Target, an aminoglycoside phosphotransferase from Streptomycetaceae (possibly one domain of it): MGLGDAAVDLIAAWYLLPAHARGVFRTALRADDAAWARGRGWALSTALGELRYYRDSNPAMVTIARHVIREVLTDDGSAP

Starting binder, a 120-residue nanobody: QVQLVESGGGLVQPGGSLRLSCAASGFTISNYLMSWVRQAPGEGFEWVSSIPSSGRTYDGDSAKGRFTTSRDDAKNTLYLQMSNLQPEDTGVYYCATLIISGGRITSVSWGQGTQVTVSS

The two are predicted to dock like this:
Amino acid sequence: MGLGDAAVDLIAAWYLLPAHARGVFRTALRADDAAWARGRGWALSTALGELRYYRDSNPAMVTIARHVIREVLTDDGSAP
Amino acid sequence: QVQLVESGGGLVQPGGSLRLSCAASGFTISNYLMSWVRQAPGEGFEWVSSIPSSGRTYDGDSAKGRFTTSRDDAKNTLYLQMSNLQPEDTGVYYCATLIISGGRITSVSWGQGTQVTVSS
């Protein structure tokens, strides 16, 4: 439940993990619905900012940002 | 410049053990969530474990009961102790983290990986 730190931990779900691992990761972090929704929103907002910021200066981060945006948008929070 | 270097992989028989190391340079791991991820031949990446600065590990399904993740902040090194290894554990093992400065991710750092092969 740490402030700031929890946000960083949560966005790893979309930056580092494949889709099938996110449920297990969420359970391990004990993230409730509100925290998970905030984490998903933070991941999206962060990636959109990186896309704009790094467009002409860091192609690796642009590639990562596009990936995260796709992951967040396809992971809309719907139950299976 | 941020760098992560994995080591300790190798060839082991089923049931065997290995200890992987991830030496970090260019930043101090003490304030970062550190993760182990693996990729089997022809497969996507699988999350193995994560350990935040608090030290409480989060384990993926493959790690529960067999792998122990630890960190030695004084040596700036992340460890993965693997036991009872099986052929399905074969793959390249990477350590990874998100580098953040000024409220912005500046890199997603991955090592080059270390090969683990479990074969009789």
């Amino acid at each position: 439940m740490g402030l700031g730190d929890a946000a960083v931990d949560l966005i790893a779900a979309w930056y580092l993990l494949p889709a099938h691992a996110r449920g297990v990761f969420r359970t391990a972090l004990r993230a409730d619905d509100a925290a998970w929704a905030r984490g998903r929103g933070w991941a999206l907002s962060t990636a959109l900012g990186e896309l704009r910021y790094y467009r002409d200066s860091n192609p690796a981060m642009v590639t990562i940002a596009r990936h995260v945006i796709r992951e967040v948008l396809t992971d809309d929070g719907s139950a299976p | 410049q941020v760098q992560l270097v994995e080591s300790g992989g190798g060839l082991v028989q089923p049931g065997g053990s290995l200890r992987l190391s991830c030496a970090a340079s260019g930043f101090t791991i003490s304030n970062y969530l550190m993760s182990w991820v693996r990729q089997a031949p022809g497969e996507g990446f699988e999350w193995v474990s994560s350990i935040p600065s608090s030290g409480r590990t989060y384990d993926g399904d493959s790690a529960k009961g067999r792998f122990t993740t630890s960190r030695d902040d004084a040596k700036n090194t992340l460890y993965l102790q693997m036991s009872n290894l099986q052929p399905e554990d074969t793959g390249v093992y990477y350590c990874a983290t998100l580098i953040i400065s000024g409220g912005r991710i500046t890199s997603v750092s991955w090592g080059q990986g270390t090969q683990v092969t479990v074969s009789s």

The site was mostly helical. It included a nonpolar stretch of the target (Ile11, Ala12, Tyr15, Leu16) near acidic Asp5 and Asp9, a patch running from Val24 to Arg30, and a region around Glu50, Tyr53, Tyr54 and Met61. Residues are numbered sequentially along each chain, not by an antibody scheme. All structures and outcomes here were computed, and no affinity was measured.

## Variant 1: Ile105 to Tyr

The binder's Ile105, in CDR3, rested against the target's Tyr15 and Thr46, and its backbone hydrogen-bonded to Tyr54. Upon replacement with Tyr, the complex was predicted to form far less readily. No reliable pose emerged, perhaps because the aromatic ring was too large for the space.

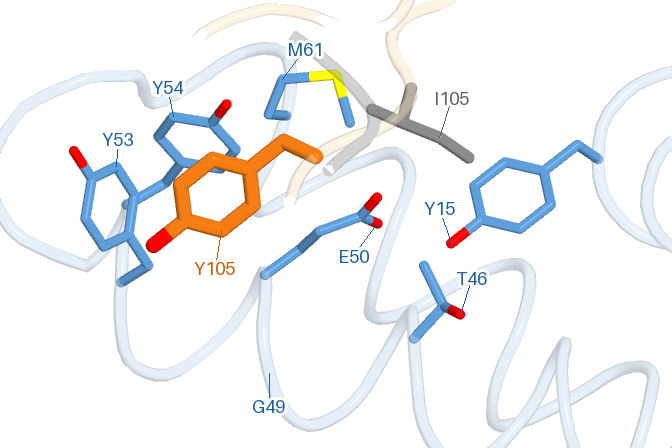
Ile105 to Tyr, laid onto the earlier pose near the target's Tyr15, Thr46 and Tyr54, with the old side chain gray, the new one orange and target residues blue. Throughout, dashed lines are the polar contacts of just the one model drawn; the discussion ignores those that don't recur across predictions.

## Variant 2: Leu98 to Ala and Ile100 to Val

In CDR3, Leu98 nestled among the target's Ile11, Ala12, Tyr15 and Leu16, while Ile100 only grazed its Val8. With both shortened, predicted affinity fell sharply. The model could not place the binder with confidence. Losing Leu98's nonpolar bulk was a plausible cause, but neither replacement was tried alone.

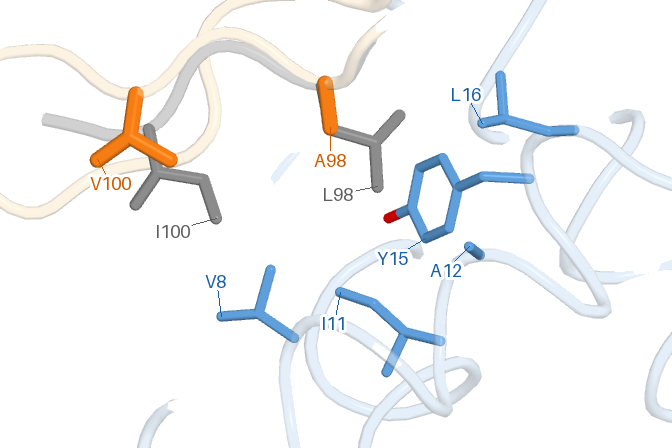
Leu98 to Ala and Ile100 to Val, laid onto the earlier pose beside the target's Val8, Ile11, Ala12, Tyr15 and Leu16.

## Variant 3: Ile105 to Pro

Ile105, which met the target's Tyr15, Thr46 and Tyr54, next became Pro. With this replacement, the binder was expected to bind less tightly. Its pose was uncertain. Proline restricts the backbone and lacks an amide hydrogen, which may have been awkward where the backbone itself bonded to the target.

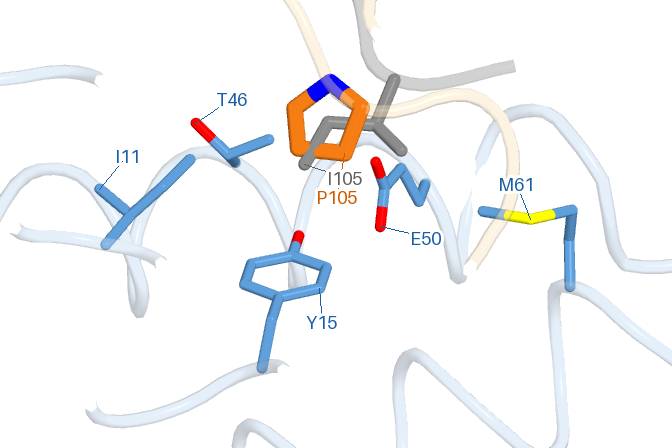
Ile105 to Pro, with the target's Tyr15, Thr46, Glu50 and Met61.

## Variant 4: Arg56 to Tyr and Arg104 to Pro

Arg56, in CDR2, sat near the target's similarly charged Arg30, and Arg104, in CDR3, lay against its Tyr53. Replacing them with Tyr and Pro, respectively, weakened predicted binding. No dependable pose was found. Any relief of charge repulsion was apparently outweighed, though the cost could not be assigned to either replacement.

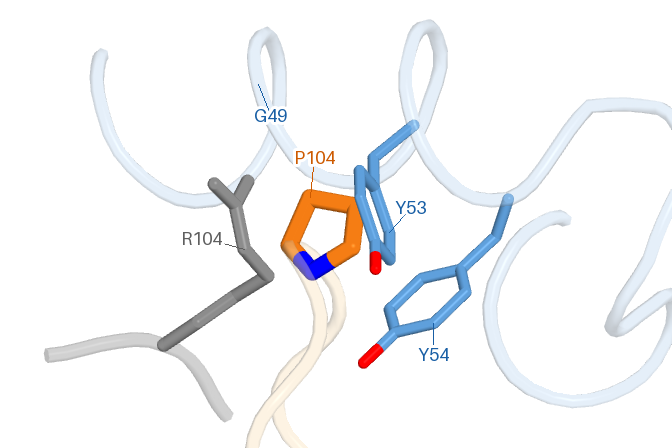
Arg104 to Pro, laid onto the earlier pose by the target's Gly49, Tyr53 and Tyr54.

## Variant 5: Val108 to Leu

Val108, in CDR3, made a nonpolar contact with the target's Ile64. The computed verdict on Leu here was reduced binding. The complex had no well-defined arrangement. Since both side chains are hydrophobic, Leu's extra length or different branching was the likely problem.

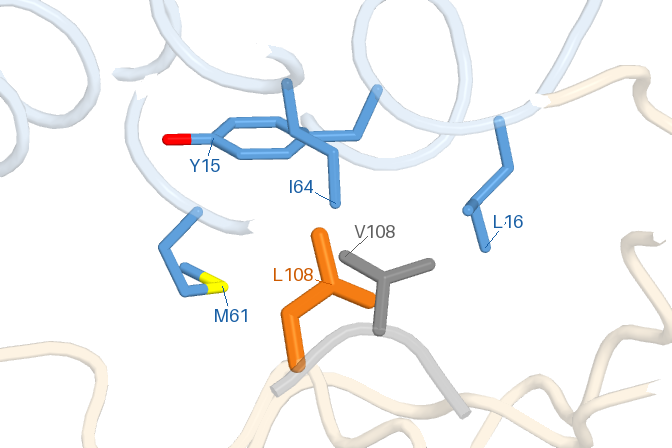
Val108 to Leu, with the target's Tyr15, Leu16, Met61 and Ile64.

## Variant 6: Ile105 to Val

Ile105, still against the target's Tyr15 and Thr46 and bonded to Tyr54, was shortened by one carbon to Val. The model's read was a probable gain in affinity.

Val105 kept the Tyr15 contact and the Tyr54 bond, traded Thr46 for Glu50 and Met61, and added a backbone hydrogen bond to Glu50. The binder's Arg104 also came to rest on Glu50. A compact side chain may have let the loop settle closer, without Tyr's bulk or Pro's backbone constraint. This became the best design so far.

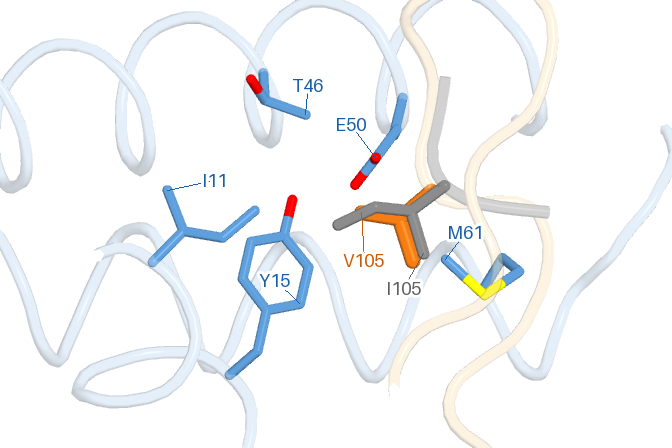
Ile105 to Val, with the target's Tyr15, Thr46, Glu50 and Met61.

## Variant 7: Ser53 to Lys

The binder's Ser53, in CDR2, had no consistent contact with the target. Upon replacement with Lys, the complex was predicted to form more readily.

Lys53 made no consistent contact either, although the binder's Arg56 gained a hydrogen bond to the backbone of the target's Ala28. Attraction to the target's nearby Asp5 may have helped, but the contacts did not establish that. Lys53 was carried forward with Val105.

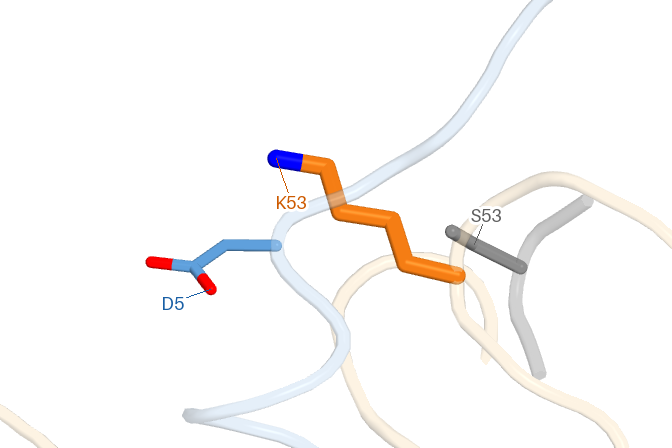
Ser53 to Lys, with the target's Asp5.

## Variant 8: Tyr58 to Asn

By now Tyr58, in CDR2, hydrogen-bonded to the target's Asp9 and leaned on Ala28 and Leu29. With Asn in its place, predicted affinity dropped steeply. Asn58 still touched Ala28 and Leu29, but the Asp9 bond vanished, as did the bond from the binder's Arg56 to Ala28. Asn was probably too short to span both the nonpolar patch and the acid.

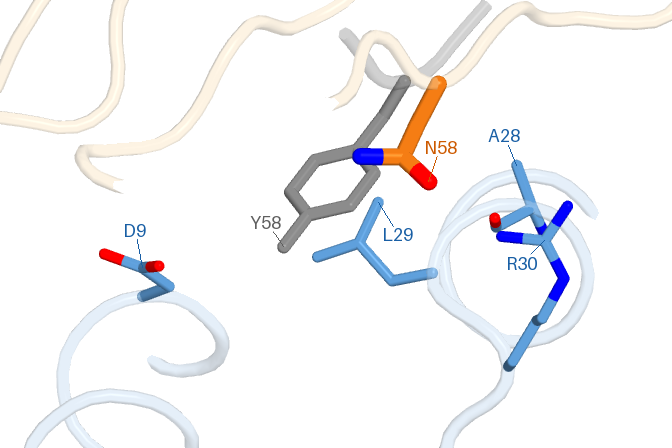
Tyr58 to Asn, with the target's Asp9, Ala28, Leu29 and Arg30.

## Variant 9: Ser107 to Thr

Ser107, in CDR3, only brushed the target's Met61. With Thr there, the binder was expected to bind about as tightly. Thr107 was similarly peripheral, so its extra methyl group seemingly had little to do. The bond from the binder's Arg56 to Ala28 disappeared again, suggesting that it was not decisive by itself. Ser107 was retained.

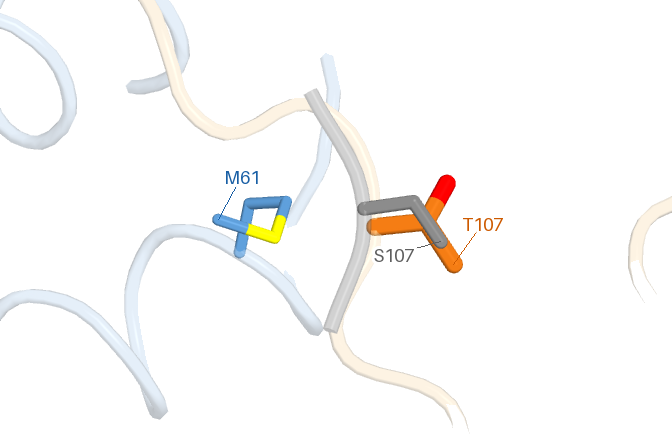
Ser107 to Thr, with the target's Met61.

## Variant 10: Asp59 to Ile and Thr106 to Ser

Asp59, in CDR2, lightly touched the target's Ala28, and Thr106, in CDR3, skimmed its Tyr54 and Met61. Replacing them with Ile and Ser, respectively, improved predicted binding.

Both new residues stayed marginal, with Ser106 also brushing the target's Asn58. Elsewhere, the binder's Lys53 formed a salt bridge with Asp5. Removing a negative charge might have eased the approach to this acidic region, but the two replacements were never separated. Both joined the best design so far.

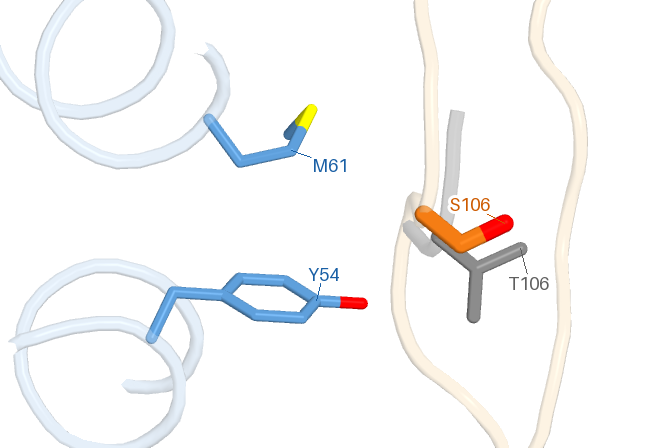
Thr106 to Ser, with the target's Tyr54 and Met61.

## Variant 11: Gly103 to Tyr

Gly103, in CDR3, made only slight contact with the target's Gly2 and Leu3. The computed verdict on Tyr here was essentially unchanged binding.

The ring lay against the target's Met1 and Gly2, and the binder's Tyr58 gained contact with Ala28. However, the Lys53 salt bridge and Val105's backbone bond to Tyr54 were lost. Gains and losses may have cancelled, and Gly103 stayed.

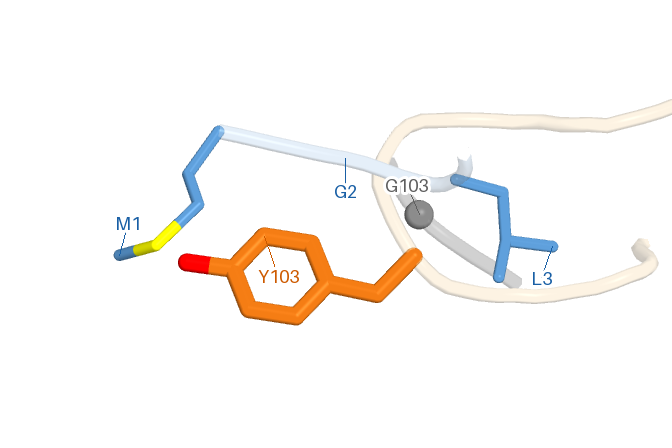
Gly103 to Tyr, with the target's Met1, Gly2 and Leu3.

## Variant 12: Arg56 to Glu and Arg104 to Tyr

Arg56 bonded to the target's Ala28 backbone and lay against Arg30 despite their like charges. Arg104 rested on the target's Glu50 and Tyr53. The model's read on replacing them with Glu and Tyr, respectively, was a large probable loss in affinity.

Glu56 did form a salt bridge with Arg30, and Tyr104 touched Gly49, Glu50 and Tyr53. But position 56 no longer bonded to Ala28, and the binder's Tyr58 lost its bond to Asp9. Removing both positive charges may have hurt against this acid-bearing site, though either replacement could have been responsible.

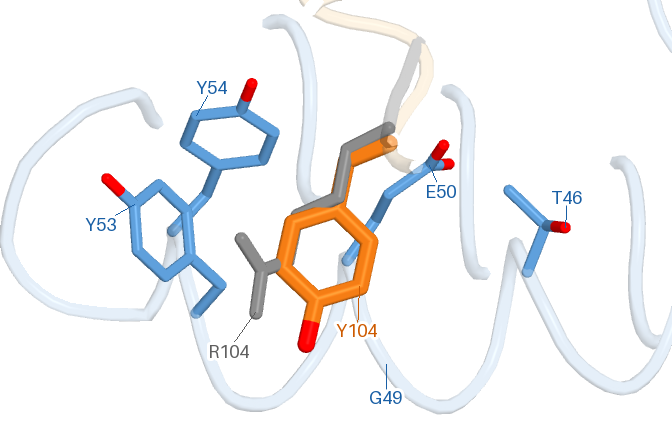
Arg104 to Tyr, with the target's Gly49, Glu50, Tyr53 and Tyr54.

## Variant 13: Lys53 to Gln

The binder's Lys53 was salt-bridged to the target's Asp5. Upon replacement with Gln, the complex was predicted to form less readily. Gln53 merely grazed the target's Gly4. Gln is fairly long and polar but neutral, which suggested that Lys's charge mattered.

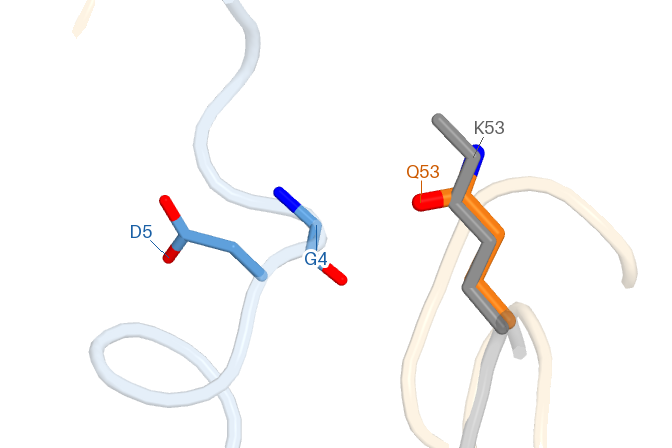
Lys53 to Gln, with the target's Gly4 and Asp5.

## Variant 14: Ser35 to Gly

Ser35, in CDR1, scarcely reached the target's Leu16. With Gly there, predicted affinity fell a long way, and no trustworthy pose remained. So slight a contact did not explain the loss. Ser35 may instead have supported the nanobody's own binding surface.

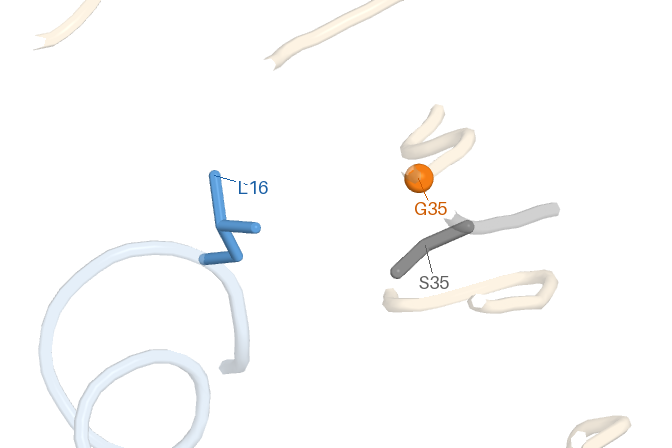
Ser35 to Gly, with the target's Leu16.

## Variant 15: Lys53 to Ser

Lys53, paired with the target's Asp5, was returned to the original Ser. With this reversal, the binder was expected to bind much less tightly.

Ser53 found no lasting partner. The binder's Arg56 also lost its hold on Ala28 and Arg30, and Tyr58 lost its bond to Asp9. Alongside the earlier results here, this suggested that a long, positive side chain helped seat CDR2 as a whole.

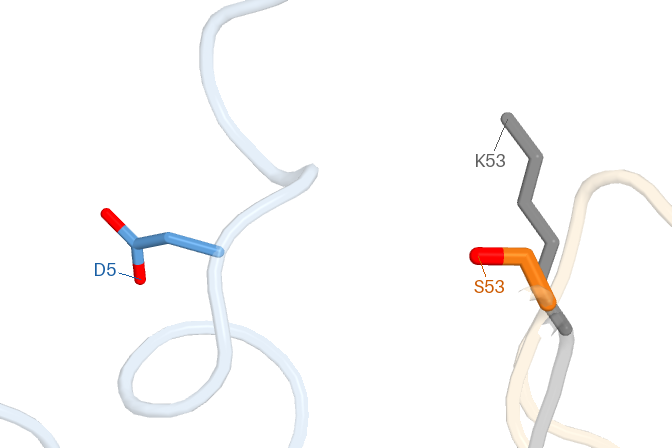
Lys53 to Ser, with the target's Asp5.

## Variant 16: Pro52 to Val and Ala96 to Gly

Pro52, in CDR2, was just in reach of the target's Asp9, and Ala96, at the base of CDR3, sat against its Leu16. Replacing them with Val and Gly, respectively, greatly weakened predicted binding.

Val52 pressed on Asp9, while Gly96 hardly met Leu16. The binder's Leu33 and Tyr58 gained contact with Ala12 and Ala28, respectively, but its Phe45 left Pro18 and its Arg56 left Ala28 and Arg30. Both replacements could have loosened the backbone and shifted the fit, and their effects were not separable.

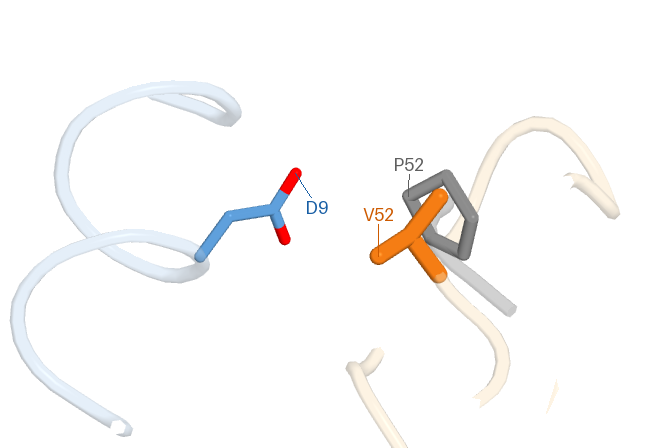
Pro52 to Val, with the target's Asp9.

## Variant 17: Arg104 to Val

Arg104, lying along the target's Glu50 and Tyr53, was replaced on its own with Val. The computed verdict was greatly reduced binding.

Val104 had no stable target contact. The binder's Tyr58 gained contact with Ala28 but lost its Asp9 bond, and Arg56 came off Arg30. Val lacks both Arg's reach and its positive charge near Glu50. The earlier variant containing Tyr104 kept local contacts yet also fared poorly, hinting that charge counted, although it carried a second replacement.

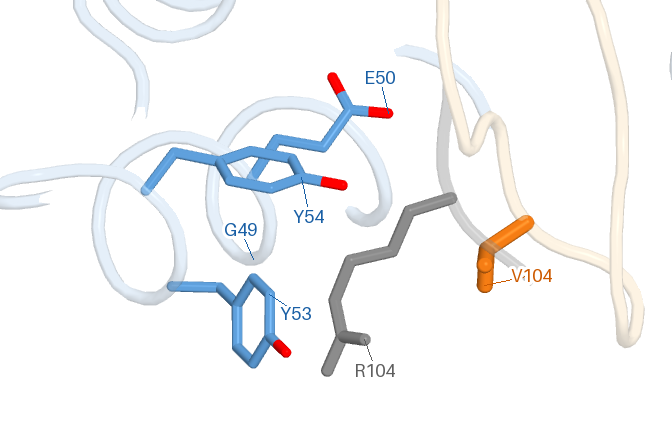
Arg104 to Val, with the target's Gly49, Glu50, Tyr53 and Tyr54.

## What this target wants from a binder

The best design overall was variant 10, which combined Ser53 to Lys, Asp59 to Ile, Ile105 to Val and Thr106 to Ser. It had a confidently modelled interface and was predicted to bind far better than the starting nanobody.

Final sequence: QVQLVESGGGLVQPGGSLRLSCAASGFTISNYLMSWVRQAPGEGFEWVSSIPKSGRTYIGDSAKGRFTTSRDDAKNTLYLQMSNLQPEDTGVYYCATLIISGGRVSSVSWGQGTQVTVSS

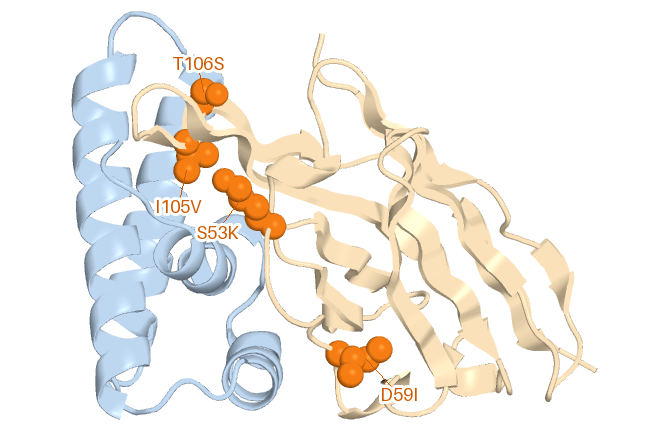
The whole final complex, with the target pale blue, the binder pale orange and the side chains that differ from the start as orange spheres.

The predictions favored a closely fitted nonpolar center. The binder's Leu98 covered the target's Ile11, Ala12, Tyr15 and Leu16, with Ala96 and Trp110 also on Leu16. Compact Val suited position 105, against Tyr15 and Met61 with backbone bonds to Glu50 and Tyr54, and position 108, against Ile64. Framework residues Phe45 and Trp47 covered Pro18 and the Leu17, Val24 and Phe25 patch, respectively, though neither was varied.

Around that center, the predictions favored long, positive side chains near the target's acids, with the binder's Lys53 at Asp5 and Arg104 along Glu50 and Tyr53. They also favored Tyr58, whose ring and hydroxyl could reach both Leu29 and Asp9. Arg56 remained despite the target's neighboring Arg30, but was never replaced alone.

The predictions argued against Tyr or Pro at binder position 105, Leu at 108, shorter neutral residues at 53, 58 or 104, and Gly at 35. They also disfavored shortening 98 and 100 together, or pairing Val52 with Gly96. Added bulk at peripheral positions 103 and 107 brought no predicted benefit, and a new contact was worth judging only alongside what the rest of the interface gave up.